# Editing a nanobody against tail completion protein gp17

The target is tail completion protein gp17 from Bacillaceae: MNQLVLSILEPLGVPVAFQTYTGDKTTYITFFEYNQQGALSADDEEIKTVHSLQVDVWSQGNYVQLVKDVKNAMKQAGFIRAFETEFYEDDTDYYHKVIRFNYVSDTE

The starting nanobody, numbered sequentially along its chain: DVQLQASGGGSVQAGGSLRLSCVASQNISYINVLGWYRQVPGSQRERVALIINGKIHYAGSVEGRFTISRDNAKNSIYLQMNNLKPEDSAVYYCRALNSQEYWGQGTQVTVSS

Every structure and binding effect described here is a computational prediction, not a measurement.

## L97R

Does L97R improve the starting design's predicted affinity? Yes, predicted affinity improves. With leucine at this CDR3 position, the binder has no reliable docking arrangement. Arg97 rests against target Phe87, forms a salt bridge with target Glu89 and hydrogen-bonds to target His96. Its long stem and charged tip probably anchor the loop. This becomes the current lead.

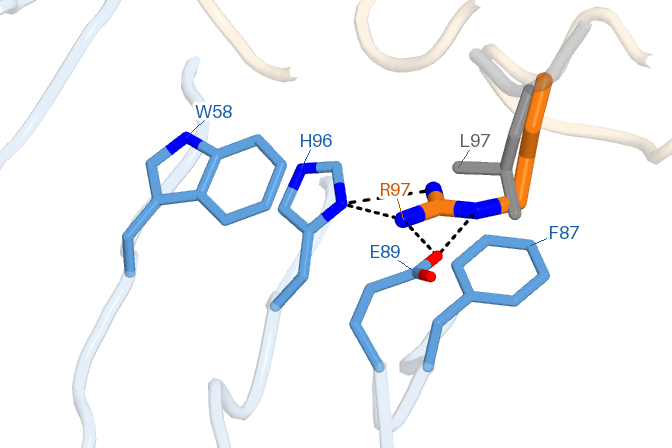
L97R near target Trp58, Phe87, Glu89 and His96, with the old side chain gray, the new one orange and target residues blue. The close-ups each come from a single predicted structure, whose polar contacts are dashed; the text counts only contacts that most of the models share.

## R97K

Which is predicted to bind more strongly, R97K or the current lead? The lead, by a wide margin. Lysine keeps the positive charge, yet the model can no longer place the binder with confidence. Arginine's flat, branched tip may be what lets it engage target Phe87, Glu89 and His96 together.

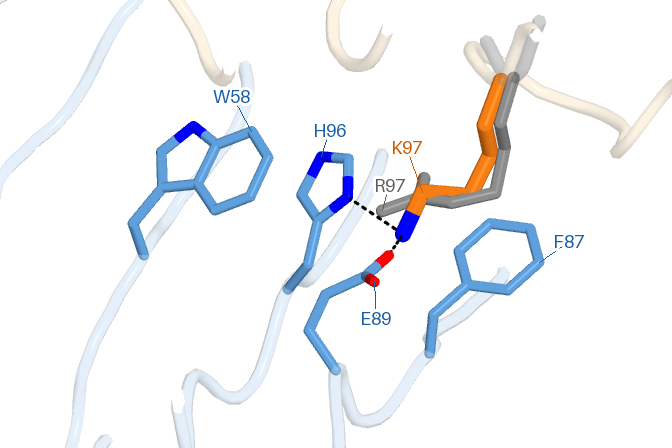
R97K with target Trp58, Phe87, Glu89 and His96.

## G54A

For predicted binding, is G54A an improvement or a regression? An improvement. In CDR2, Gly54 only grazes target Thr20, whereas alanine's methyl group settles against target Thr22. Binder Asn32 also trades contacts with target Gln54, Asp56 and His96 for a hydrogen bond to the backbone of target Gln19, suggesting a wider adjustment. Ala54 joins the current lead.

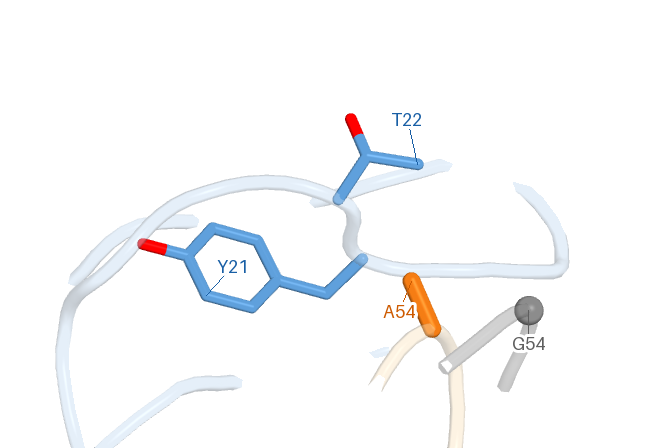
G54A beside target Tyr21 and Thr22.

## N53L

Is the N53L candidate expected to bind more tightly than the current lead? No, far less tightly. Asn53 in CDR2 hydrogen-bonds to target Tyr28 and the backbone of target Tyr21, while lying against target Tyr28 and Trp58. Leucine is similar in size but its side chain cannot make those bonds, which may explain why no dependable pose emerges.

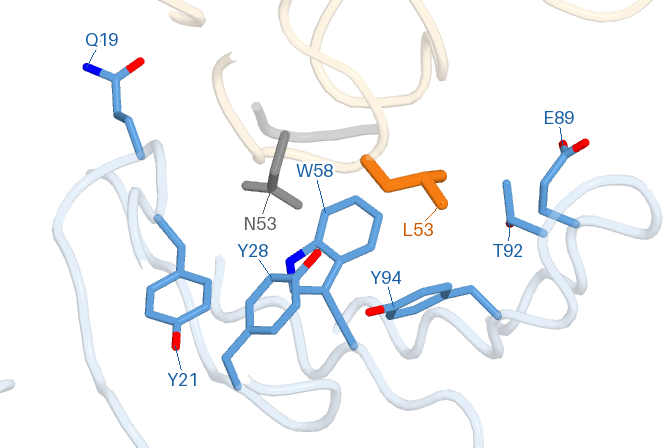
N53L among target Gln19, Tyr21, Tyr28, Trp58, Glu89, Thr92 and Tyr94.

## H57F

Does H57F hurt predicted binding? No, it helps. His57 in CDR2 touches target Thr92, and phenylalanine keeps that contact while also reaching target Tyr94. A larger, nonpolar ring seems to cover this target loop better. The current lead now carries L97R+G54A+H57F.

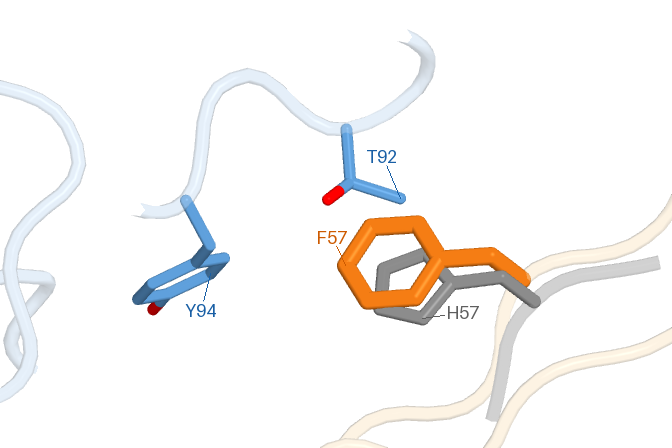
H57F next to target Thr92 and Tyr94.

## N32K

Does N32K raise predicted affinity? No, it lowers it. Asn32 in CDR1 hydrogen-bonds to target Thr20 and the backbone of target Gln19. Lysine keeps the backbone bond and adds packing against target Gln19 and Phe32, but gives up the Thr20 bond. Binder Asn53 also loses contacts with target Thr20 and Tyr21, so the longer chain may unsettle a shared polar network.

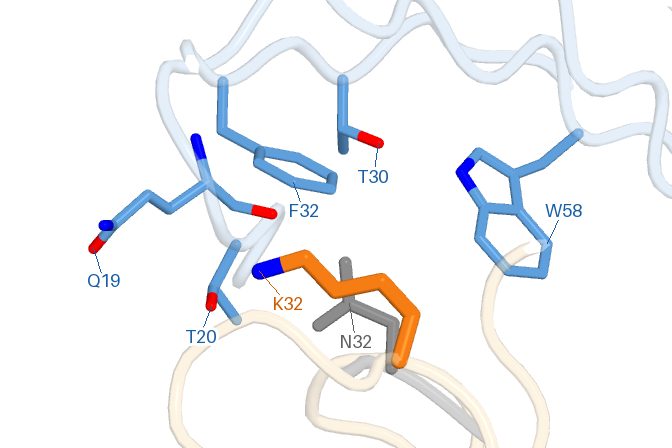
N32K with target Gln19, Thr20, Thr30, Phe32 and Trp58.

## I52V

Between I52V and the current lead, which ranks higher for predicted binding? The lead does. Ile52 in CDR2 spans target Trp58, Thr92 and Tyr94. Valine, one carbon smaller, reaches only Trp58 of the three, so it probably leaves this space underfilled.

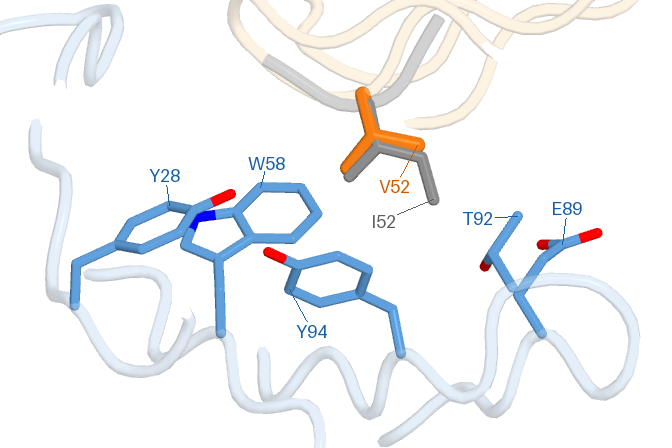
I52V amid target Tyr28, Trp58, Glu89, Thr92 and Tyr94.

## A54R

Is A54R a step forward or back in modelled binding? A step back. Arginine keeps alanine's contact with target Thr22 and adds target Thr20, but forms no salt bridge. Meanwhile, neighboring binder Asn53 stops packing against target Thr20 and Tyr21. A methyl group appears to fit here, while a long side chain may displace its neighbor.

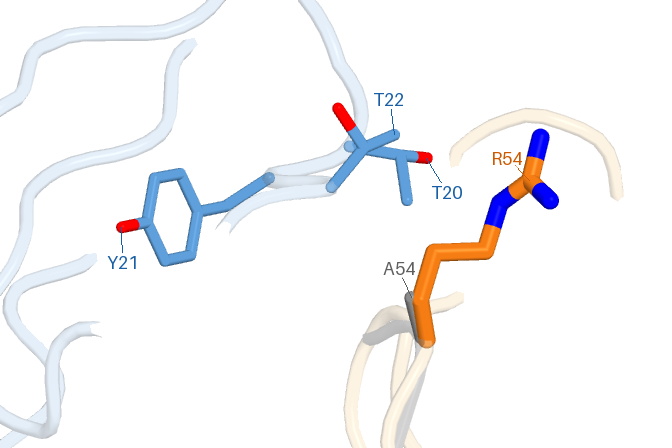
A54R beside target Thr20, Tyr21 and Thr22.

## S99D

Does the model have S99D binding more tightly than the current lead? No, about as tightly. Ser99 in CDR3 hydrogen-bonds to target Arg100, and aspartate replaces this with packing and a salt bridge. Binder Glu101, however, loses contact with target Phe87. That loss, or the cost of stripping water from the charges, may cancel the gain. The lead keeps serine.

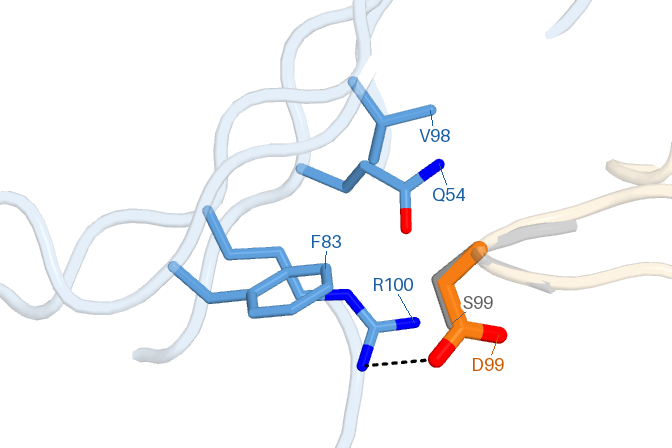
S99D with target Gln54, Phe83, Val98 and Arg100.

## R97W

Is R97W predicted to harm binding? Yes, severely. Tryptophan could in principle stack on target Phe87, but it is bulky and cannot replace arginine's salt bridge with target Glu89. The binder is left without a convincing pose, suggesting that a flat surface alone is insufficient.

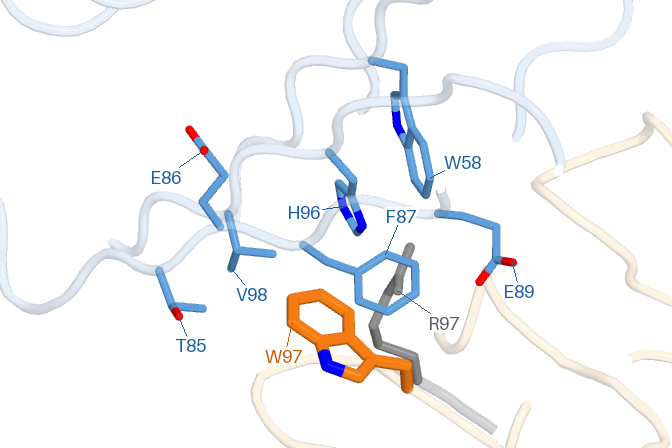
R97W near target Trp58, Thr85, Glu86, Phe87, Glu89, His96 and Val98.

## N98L

Does N98L improve computed affinity? No, it holds about steady. Asn98 in CDR3 hydrogen-bonds to target Gln54. Leucine bonds to the same residue through its own backbone and leans on target Phe32. With a polar link preserved, this position seems to accept either side chain. Asn98 stays in the current lead.

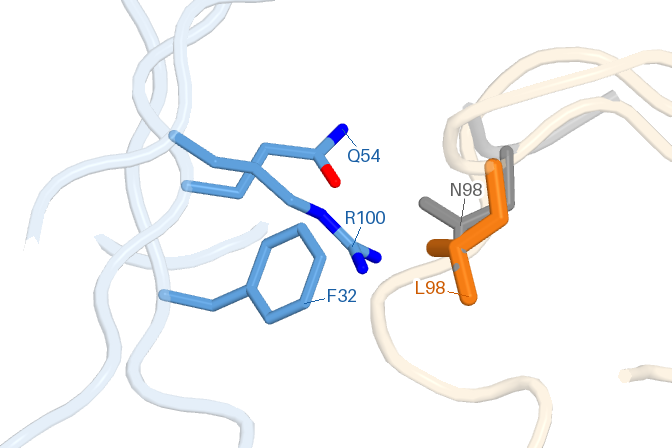
N98L with target Phe32, Gln54 and Arg100.

## F57E

Which should bind more strongly in the model, F57E or the current lead? The lead, by far. Glutamate still touches target Thr92 but loses the ring's contact with target Tyr94, and binder Ile52 loses that tyrosine too. The edit also puts a negative charge near a loop holding target Asp90 and Asp91, which could add repulsion to the poorer packing.

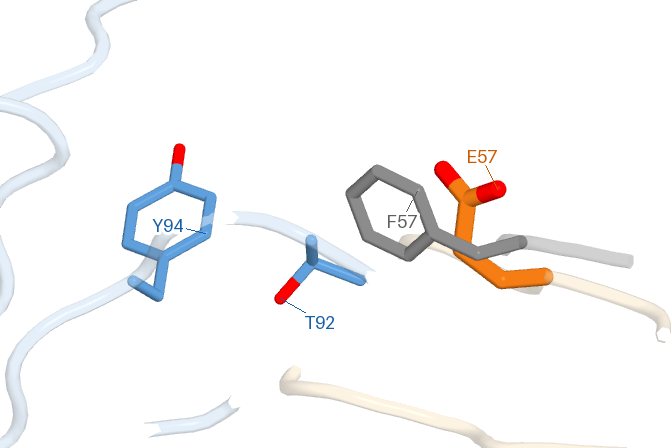
F57E next to target Thr92 and Tyr94.

## N32L

Does N32L count as an advance or a setback for predicted binding? A setback. Leucine lies against target Asp56 and Trp58 but makes neither of asparagine's hydrogen bonds to target Gln19 and Thr20. As with lysine, binder Asn53 loses packing against target Thr20 and Tyr21. Both results point toward a short, polar side chain here.

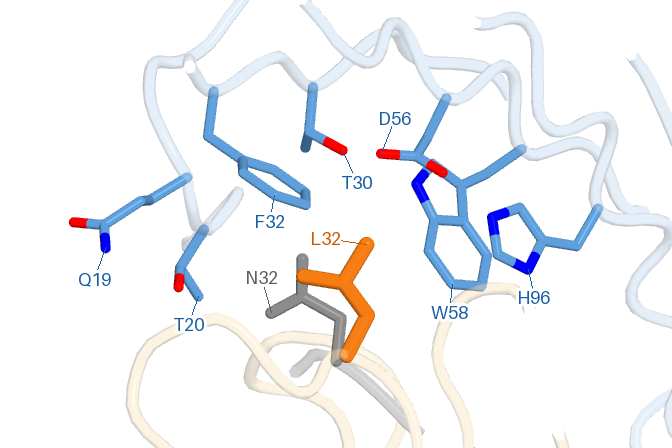
N32L among target Gln19, Thr20, Thr30, Phe32, Asp56, Trp58 and His96.

## L50F

Is tighter binding predicted for L50F than for the current lead? No, much weaker binding is. Leu50 in CDR2 just brushes target Glu89 and Thr92. Phenylalanine presses on Thr92, and binder Arg47 gains a salt bridge with Glu89. But three other binder residues lose contacts: Ile52 with target Thr92, Asn32 with target Thr20 and Asn53 with target Tyr21. The ring may wedge the surfaces out of alignment.

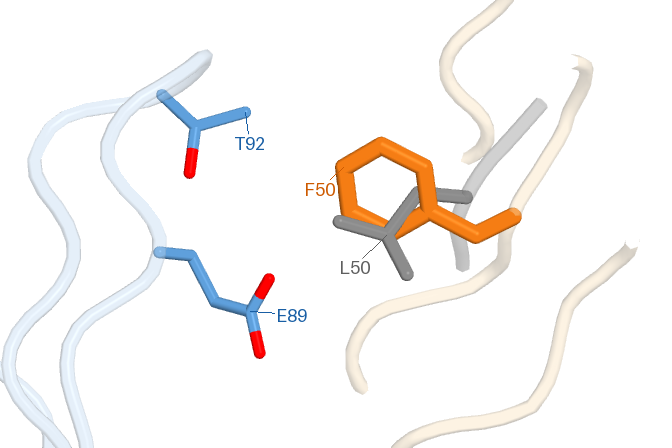
L50F beside target Glu89 and Thr92.

## F57L

Does predicted binding suffer with F57L? Yes, it does. Leucine keeps target Thr92 and picks up target Asp91, but misses target Tyr94, while binder Ile52 and Asn53 also shed contacts. Being nonpolar is apparently not enough. Of the side chains tried here, only phenylalanine reaches Tyr94.

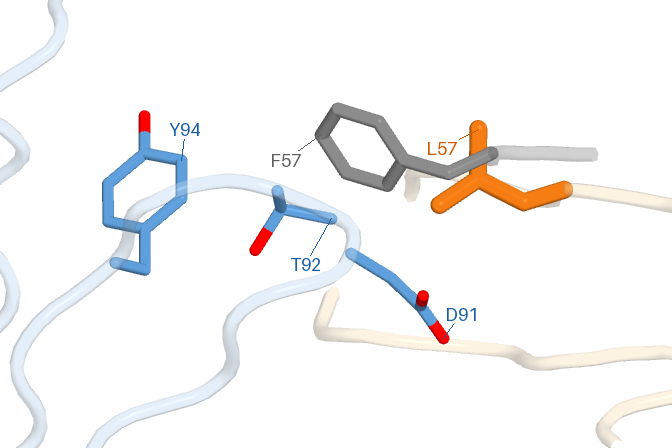
F57L with target Asp91, Thr92 and Tyr94.

## R97K

With Ala54 and Phe57 now in place, does R97K improve predicted affinity? No, it falls sharply. The binder adopts a different pose, in which lysine forms salt bridges with target Glu89 and Asp91 but lacks arginine's contacts with target Phe87 and His96. Charge pairing alone does not seem to preserve the original arrangement.

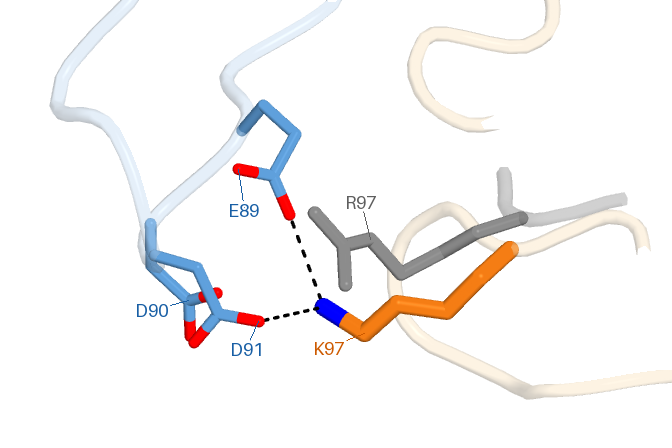
R97K with target Glu89, Asp90 and Asp91, the old binder laid onto the new pose.

## S99V

How does S99V rank against the current lead for predicted binding? The candidate appears stronger. Valine gives up serine's hydrogen bond to target Arg100 and nestles against target Phe83, Val98 and Arg100. Elsewhere, binder Ala54 gains a backbone hydrogen bond with target Tyr21, while binder Arg47 loses a salt bridge with target Asp91. Since aspartate made little difference, nonpolar packing seems to be what this patch rewards. Val99 enters the lead.

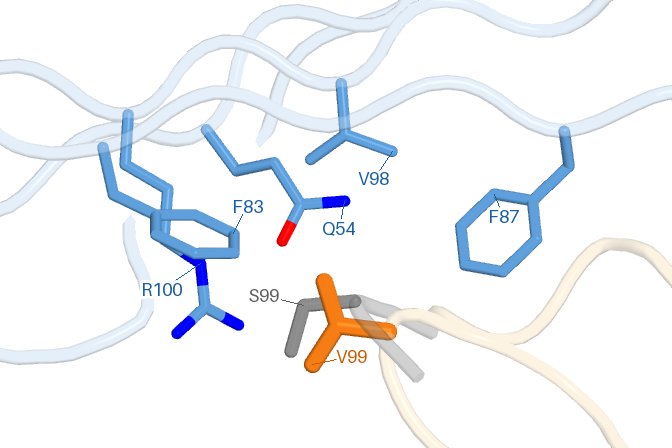
S99V near target Gln54, Phe83, Phe87, Val98 and Arg100.

## N53L

With Val99 present, is N53L a gain or a loss in predicted binding? A large loss. Leucine rests against target Tyr28 and Trp58, but asparagine's hydrogen bonds to target Tyr21 and Tyr28 disappear. Binder Asn32 also loses its bonds to target Gln19 and Thr20, suggesting that the two asparagines hold this target loop jointly.

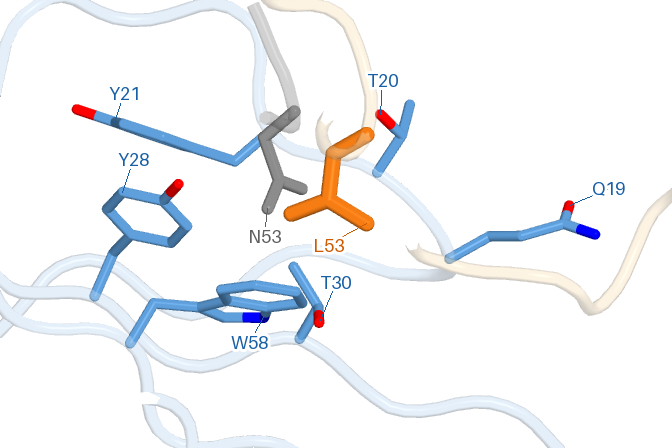
N53L among target Gln19, Thr20, Tyr21, Tyr28, Thr30 and Trp58.

## R97M

Is R97M expected to bind more tightly than the current lead? No, far less tightly. Methionine resembles arginine's flexible stem but lacks the tip that bonds to target Glu89 and His96. No trustworthy pose results, consistent with this site needing both shape and charge.

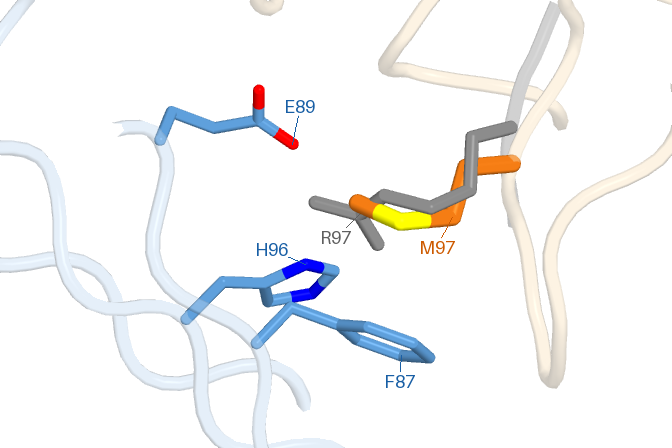
R97M with target Phe87, Glu89 and His96.

## What the target wants from a binder

The best design overall carries G54A+H57F+L97R+S99V. It has a confidently modelled interface and is predicted to bind far better than the starting nanobody.

Its sequence is: DVQLQASGGGSVQAGGSLRLSCVASQNISYINVLGWYRQVPGSQRERVALIINAKIFYAGSVEGRFTISRDNAKNSIYLQMNNLKPEDSAVYYCRARNVQEYWGQGTQVTVSS

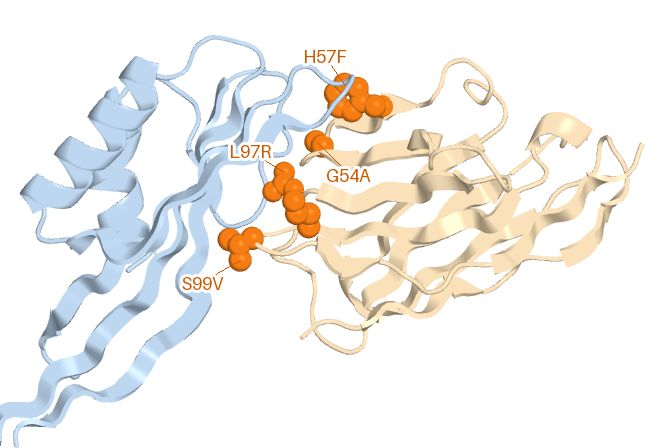
The whole final complex, with the target pale blue, the binder pale orange and side chains that differ from the start as orange spheres.

Above all, the predictions favor arginine at binder position 97, where one side chain engages target Phe87, Glu89 and His96. They also favor the short amides of binder Asn32 and Asn53, which hydrogen-bond to the target loop from Gln19 to Tyr21, with Asn53 also bonding to target Tyr28.

Around these polar anchors, the models prefer nonpolar side chains of the proper size: binder Ile52 against target Trp58, Thr92 and Tyr94, Phe57 over target Thr92 and Tyr94, Ala54 against target Thr22, and Val99 on target Phe83, Val98 and Arg100. Binder position 98 accepts asparagine or leucine.

The predictions argue against replacing binder Arg97 or the two anchoring asparagines, adding bulk at binder positions 50 or 54, shrinking position 52, or swapping the ring at position 57 for leucine or glutamate. An added contact or salt bridge is no guarantee of better predicted binding, particularly when neighboring residues lose theirs.